Biochemist: The target is a bacterial acyl carrier protein: MDRSEILAKIKEVAADKLDADPSDVTEEASFVDDLGADSLDVVELIMGLEDEFGIEISDEEAEKIRTVGDAVTFIAAQK

The starting binder is a nanobody, numbered sequentially: DVQLQASGGGSVQAGGSLRLSCVASQNIFAGNVAGWYRQVPGSQRERVALILDDRTRYAGSVEGRFTISRDNAKNSIYLQMNNLKPEDSAVYYCRARAGRSYWGQGTQVTVSS

What is the site like?

Structural biologist: The target's helices present hydrophobic L40, V43 and M47 among acidic D41, E44, E50 and D51, with E56 and I57 in a nearby loop. The binder's V33, L50 and L52 cover the hydrophobic patch, while its arginines 47, 55, 57, 95, 97 and 100 pair with carboxylates. All structures and outcomes here are computed, not measured.

Biochemist: Taking the best design so far as the baseline, how does R97L+R100D look?

Structural biologist: Poor; predicted binding deteriorates sharply, leaving no reliable pose. In CDR3, R97 pairs with target E50 and D59, and R100 with E56. Leucine cannot form salt bridges, and aspartate probably repels this acidic loop.

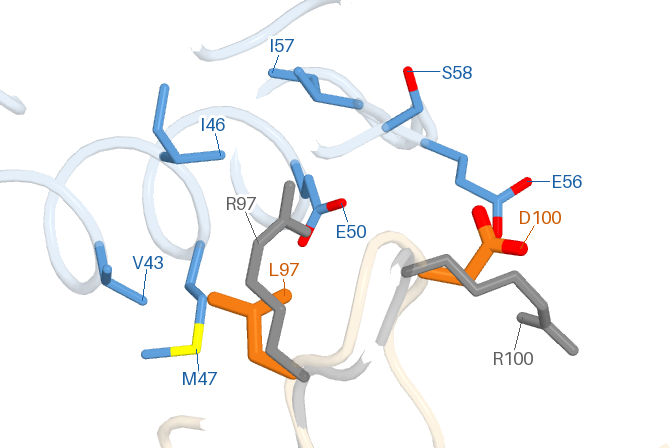
R97L+R100D laid onto the baseline pose near target M47, E50 and E56, with old side chains gray, new ones orange and target residues blue. Dashes in these pictures mark polar contacts in a single prediction; some don't hold up in repeat predictions, and the text doesn't count them.

Biochemist: Is R57H+R95S+G99R predicted to outperform the baseline?

Structural biologist: No, it underperforms badly, with no dependable pose. R57 in CDR2 pairs with target D41 and E44, R95 in CDR3 with E50 and D51, and G99's backbone hydrogen-bonds to D59. The added arginine apparently cannot compensate.

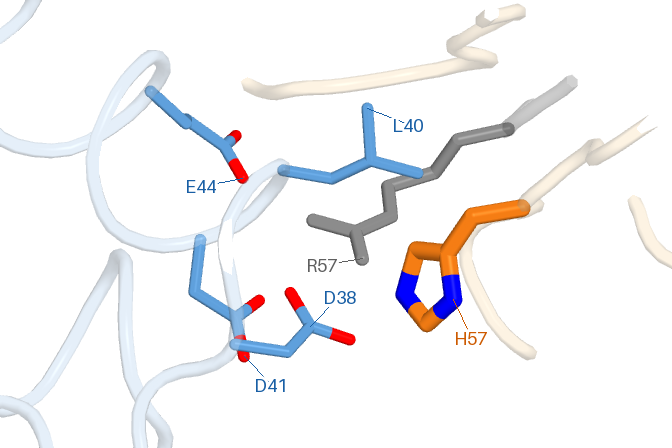
R57H beside target L40, D41 and E44.

Biochemist: Estimate the effect of L52M+R55M+S101F.

Structural biologist: It likely impairs binding, and the pose becomes uncertain. L52 and R55 in CDR2 rest against target L40. Methionines could preserve that, but not R55's salt bridge to D38, and phenylalanine cannot make S101's hydrogen bond to E50.

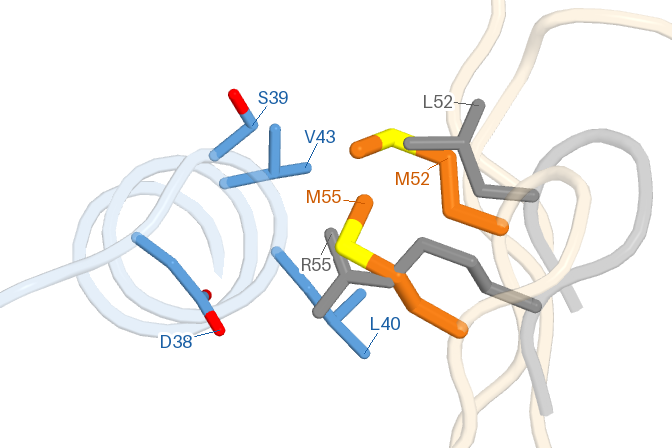
L52M+R55M near target D38 and L40.

Biochemist: Before I order G31N+R55S+R97H, does it hurt?

Structural biologist: No, it's predicted to be essentially neutral. Position 31 in CDR1 makes no lasting contact either way. S55 gives up target D38 and only grazes L40. H97 loses the salt bridges but still touches M47 and hydrogen-bonds to E50, which may suffice.

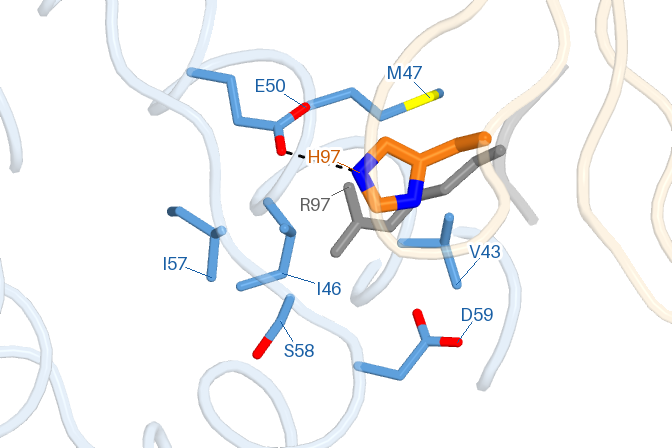
R97H near target M47, E50 and D59.

Biochemist: Does L50V+R100H+S101N lose or gain predicted affinity?

Structural biologist: It gains, and becomes the baseline. V50 in CDR2 trades target M47 for L40, keeping E44. H100 hydrogen-bonds to E56 in place of the salt bridge, while N101 keeps E50 and adds a backbone hydrogen bond with E56. Neutral polar groups seem to suit this edge, though no mutation can be credited alone.

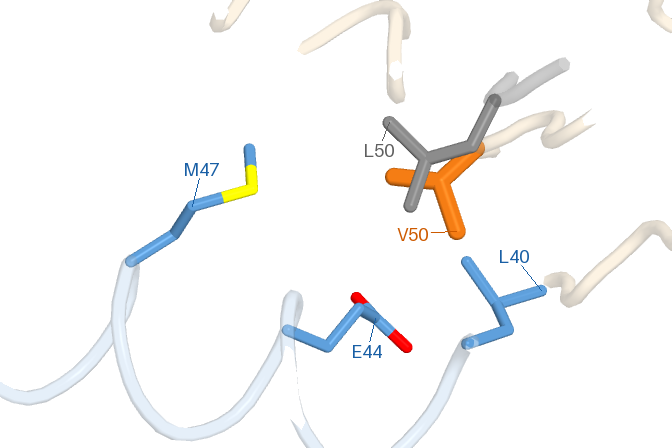
L50V among target L40, E44 and M47.

Biochemist: Any penalty from R55P+R57I?

Structural biologist: Yes, a predicted penalty. In this baseline R55 pairs with target D38, and R57 with D38 and D41. P55 and I57 lie against L40, and I57 against E44 too, but packing apparently cannot replace the charge pairing.

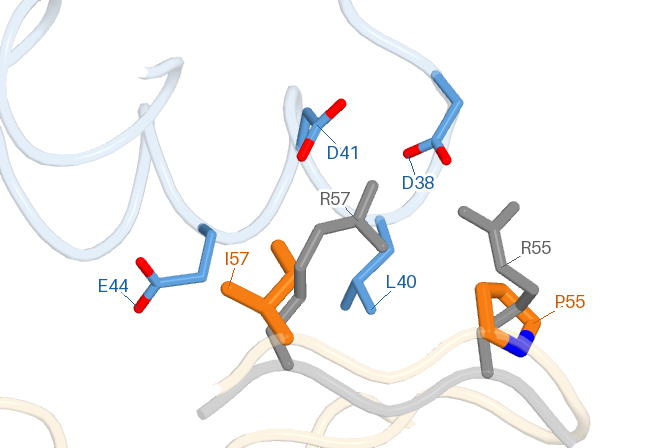
R55P+R57I near target D38, L40 and D41.

Biochemist: How does L52W+R55H+N101H look?

Structural biologist: Very poor; predicted binding collapses, with no trustworthy pose. Tryptophan may crowd target L40, histidine at 55 is a weak partner for D38, and a ring at 101 may disturb the hydrogen bonds to E50 and E56.

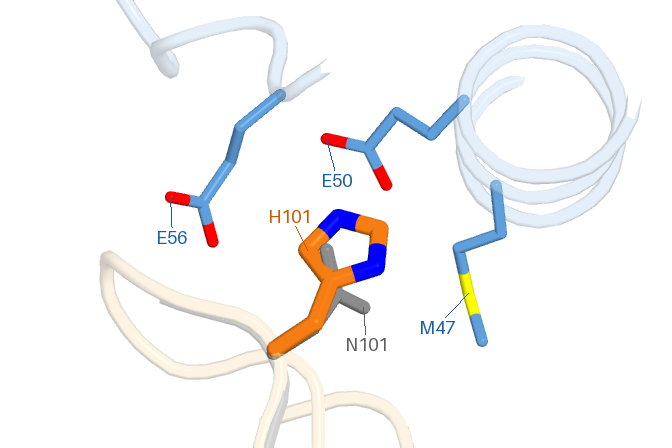
N101H laid onto the baseline pose near target E50 and E56.

Biochemist: Does L52I+R95S+R97H outperform the baseline?

Structural biologist: No, it is predicted to fall far below, without a settled pose. R97H was tolerated in a variant retaining R95. Here neither arginine remains to pair with target E50, a plausible cause, although isoleucine may also fit L40 differently.

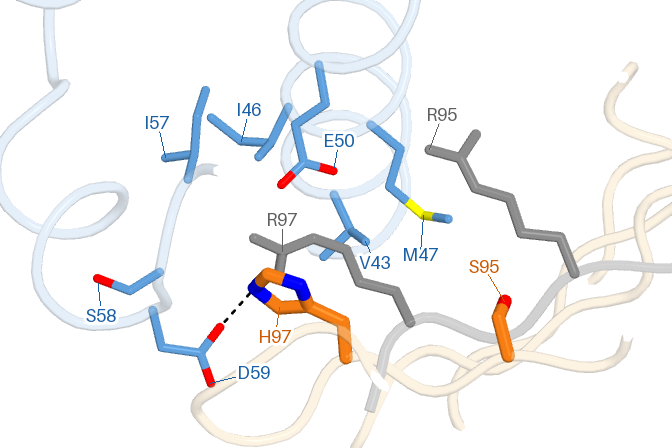
R95S+R97H near target M47, E50 and D59.

Biochemist: Your estimate for R57F+R95Y?

Structural biologist: It likely impairs binding severely, and no convincing pose emerges. These arginines lay their aliphatic stems on target L40 and M47 and their charged tips on neighboring carboxylates. Aromatic rings can mimic only the packing.

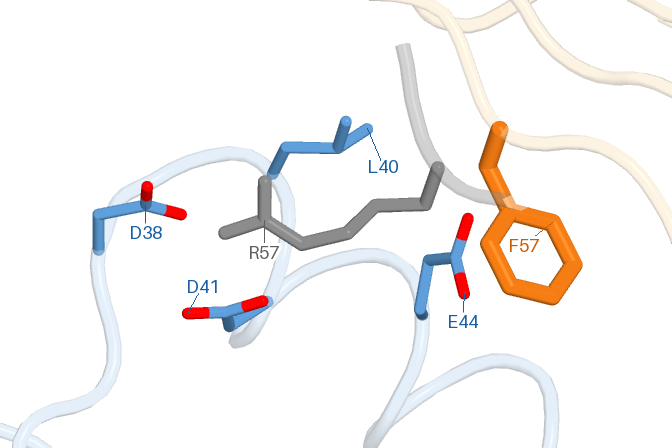
R57F beside target D38, L40 and D41.

Biochemist: Would L52Y+R97Y hurt?

Structural biologist: Yes, predicted binding suffers greatly, and the placement is unreliable. Tyrosine adds bulk where L52 meets target L40. At 97 it removes the charge facing E50 and D59, and may lose the hydrogen bond to I57's backbone.

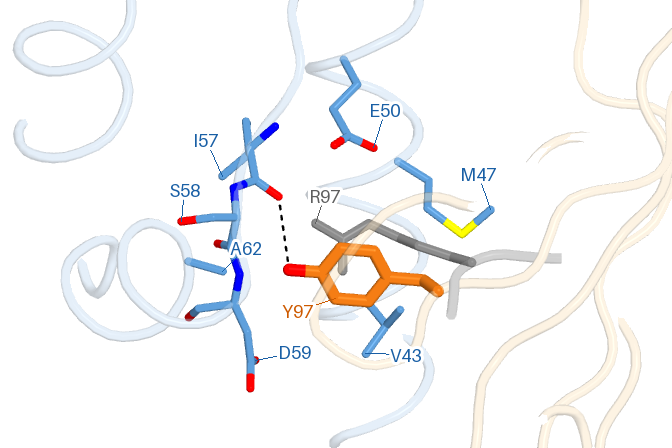
R97Y near target E50, I57 and D59.

Biochemist: Does R57H+R95F gain or lose?

Structural biologist: It loses predicted affinity. H57 touches target L40 and D41 and hydrogen-bonds to E44, and F95 sits on M47, but their salt bridges are gone. Binder W103 reaches M47 as V33 and R97 leave it, so the packing shifts without apparent benefit.

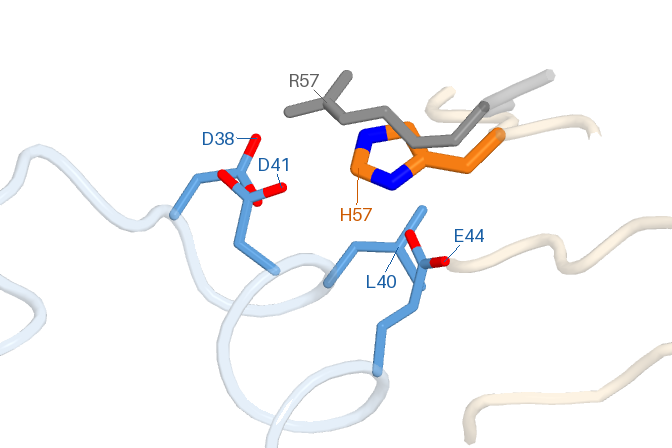
R57H near target L40, D41 and E44.

Biochemist: Any penalty from R57Y+N101Y?

Structural biologist: A heavy one in the prediction, with no credible pose. Y57 has no charge for target D38 and D41, and Y101 may be too large for asparagine's place between E50 and E56.

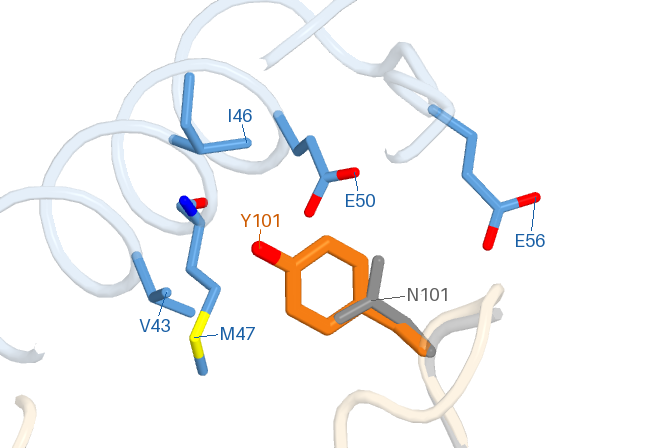
N101Y laid onto the baseline pose near target M47, E50 and E56.

Biochemist: How does R55H+R95Y look?

Structural biologist: Poor; modelled binding deteriorates. H55 drops target D38 and merely brushes L40. Y95 keeps M47, now joined by binder Y37 and W103, but abandons E50 and D51. Since position 55 lost its charge in the neutral variant too, I suspect 95.

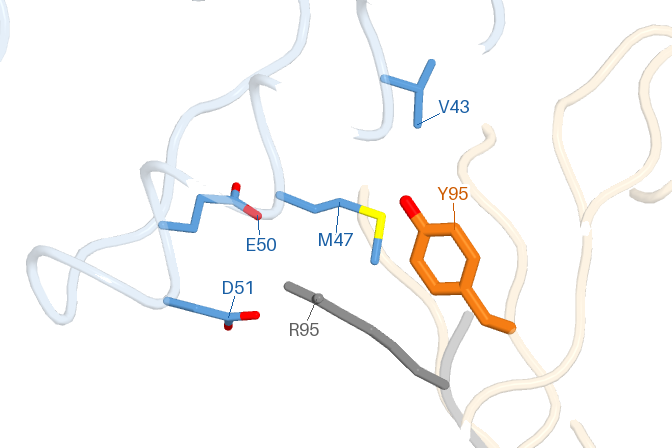
R95Y near target M47, E50 and D51.

Biochemist: Does R57L+N101Y beat the baseline?

Structural biologist: No, it is computed to be far weaker, and its pose is unresolved. Leucine could cover target L40 but cannot pair with D38 or D41. Y101 again replaces a compact hydrogen-bonding group, so the effects are inseparable.

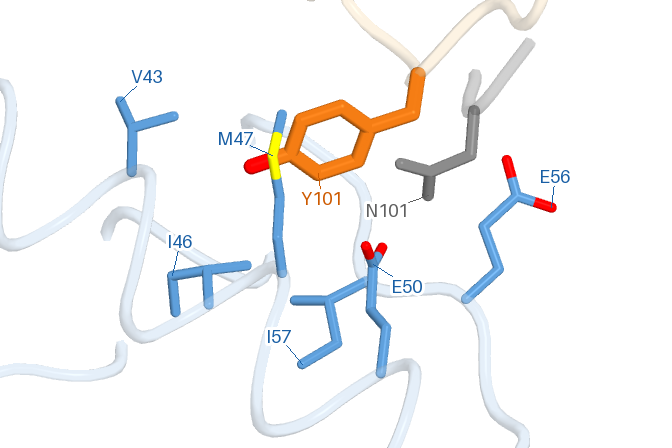
N101Y near target E50, E56 and I57.

Biochemist: Estimate R55Y+R57Y+N101Y.

Structural biologist: It likely impairs binding drastically, again without a firm pose. CDR2 loses its salt bridges to target D38 and D41, while N101's bonds to E50 and E56 are put at risk. Tyrosine hydroxyls seem inadequate substitutes.

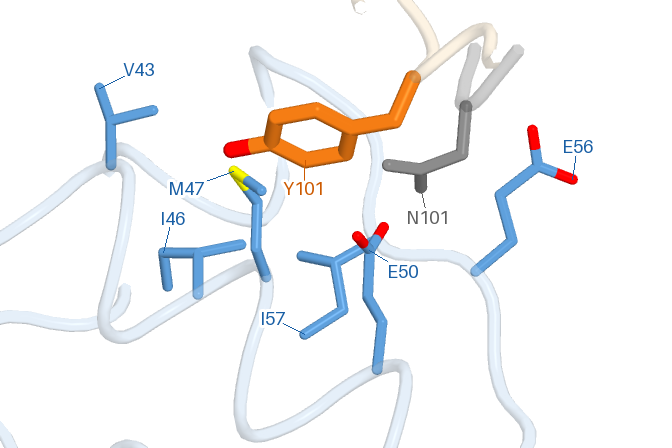
N101Y beside target M47, E50 and E56.

Biochemist: Before I order R55S+R97K, does it hurt?

Structural biologist: No, it's predicted to help, and becomes the baseline. S55 gives up target D38 and skims L40. K97 loses D59 but keeps M47, the E50 salt bridge and the hydrogen bond to I57's backbone. The lost pairings look dispensable, but the contacts don't explain the gain.

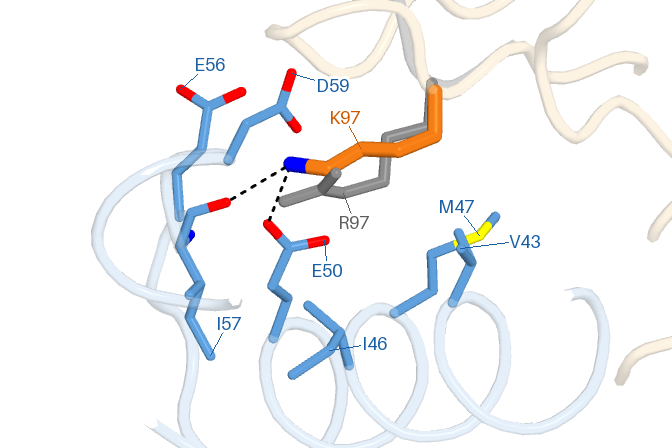
R97K near target M47, E50 and I57.

Biochemist: Does V50L+R57K gain or lose?

Structural biologist: It gains predicted affinity and is carried forward. Restored L50 spans target L40 and E44 and now M47 as well. K57 keeps L40 and D41, swaps D38 for E44, and hydrogen-bonds to K17's backbone. Fuller packing, a better placed charge or both could be responsible.

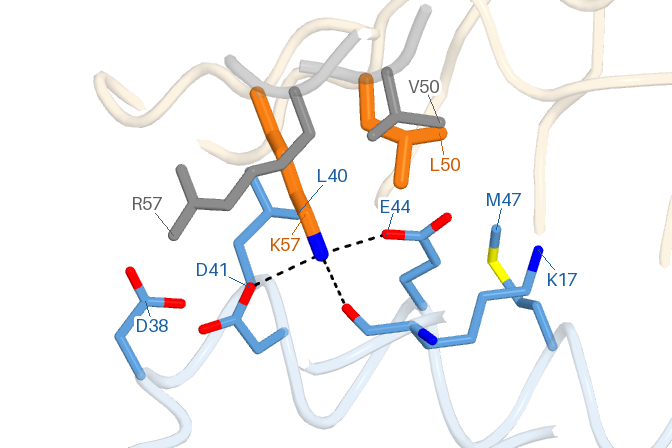
V50L+R57K among target K17, L40, D41, E44 and M47.

Biochemist: Which design is best overall?

Structural biologist: That one, carrying R55S+R57K+R97K+R100H+S101N relative to the start. It is predicted to bind far better than the starting design, though confidence in its interface is only moderate. Its sequence is: DVQLQASGGGSVQAGGSLRLSCVASQNIFAGNVAGWYRQVPGSQRERVALILDDSTKYAGSVEGRFTISRDNAKNSIYLQMNNLKPEDSAVYYCRAKAGHNYWGQGTQVTVSS

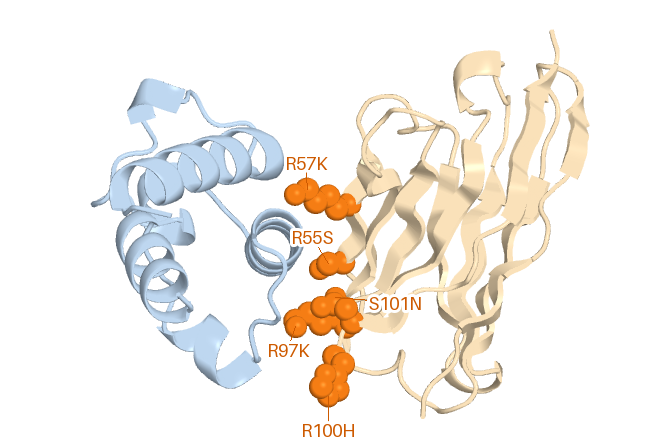
The final complex, target pale blue and binder pale orange, with side chains that differ from the start as orange spheres.

Biochemist: So what does this target want?

Structural biologist: The predictions favor an aliphatic center bordered by positive charges. Binder V33, L50 and L52 cover target L40, V43 and M47. Long basic side chains pack on that patch while reaching its acidic rim: lysine at 57 for D41 and E44, arginine at 95 for E50 and D51, and lysine at 97 for E50. Framework R47 also pairs with E44. Polar H100 and N101 suit E56 and E50, and serine suffices at 55.

The predictions argue against removing the charge at 57 or 95, replacing L52, putting rings at 101, or facing target E56 with an acid. Every variant combines mutations, so these are patterns rather than isolated effects, but trading those charges for aromatic or hydrophobic bulk is consistently disfavored.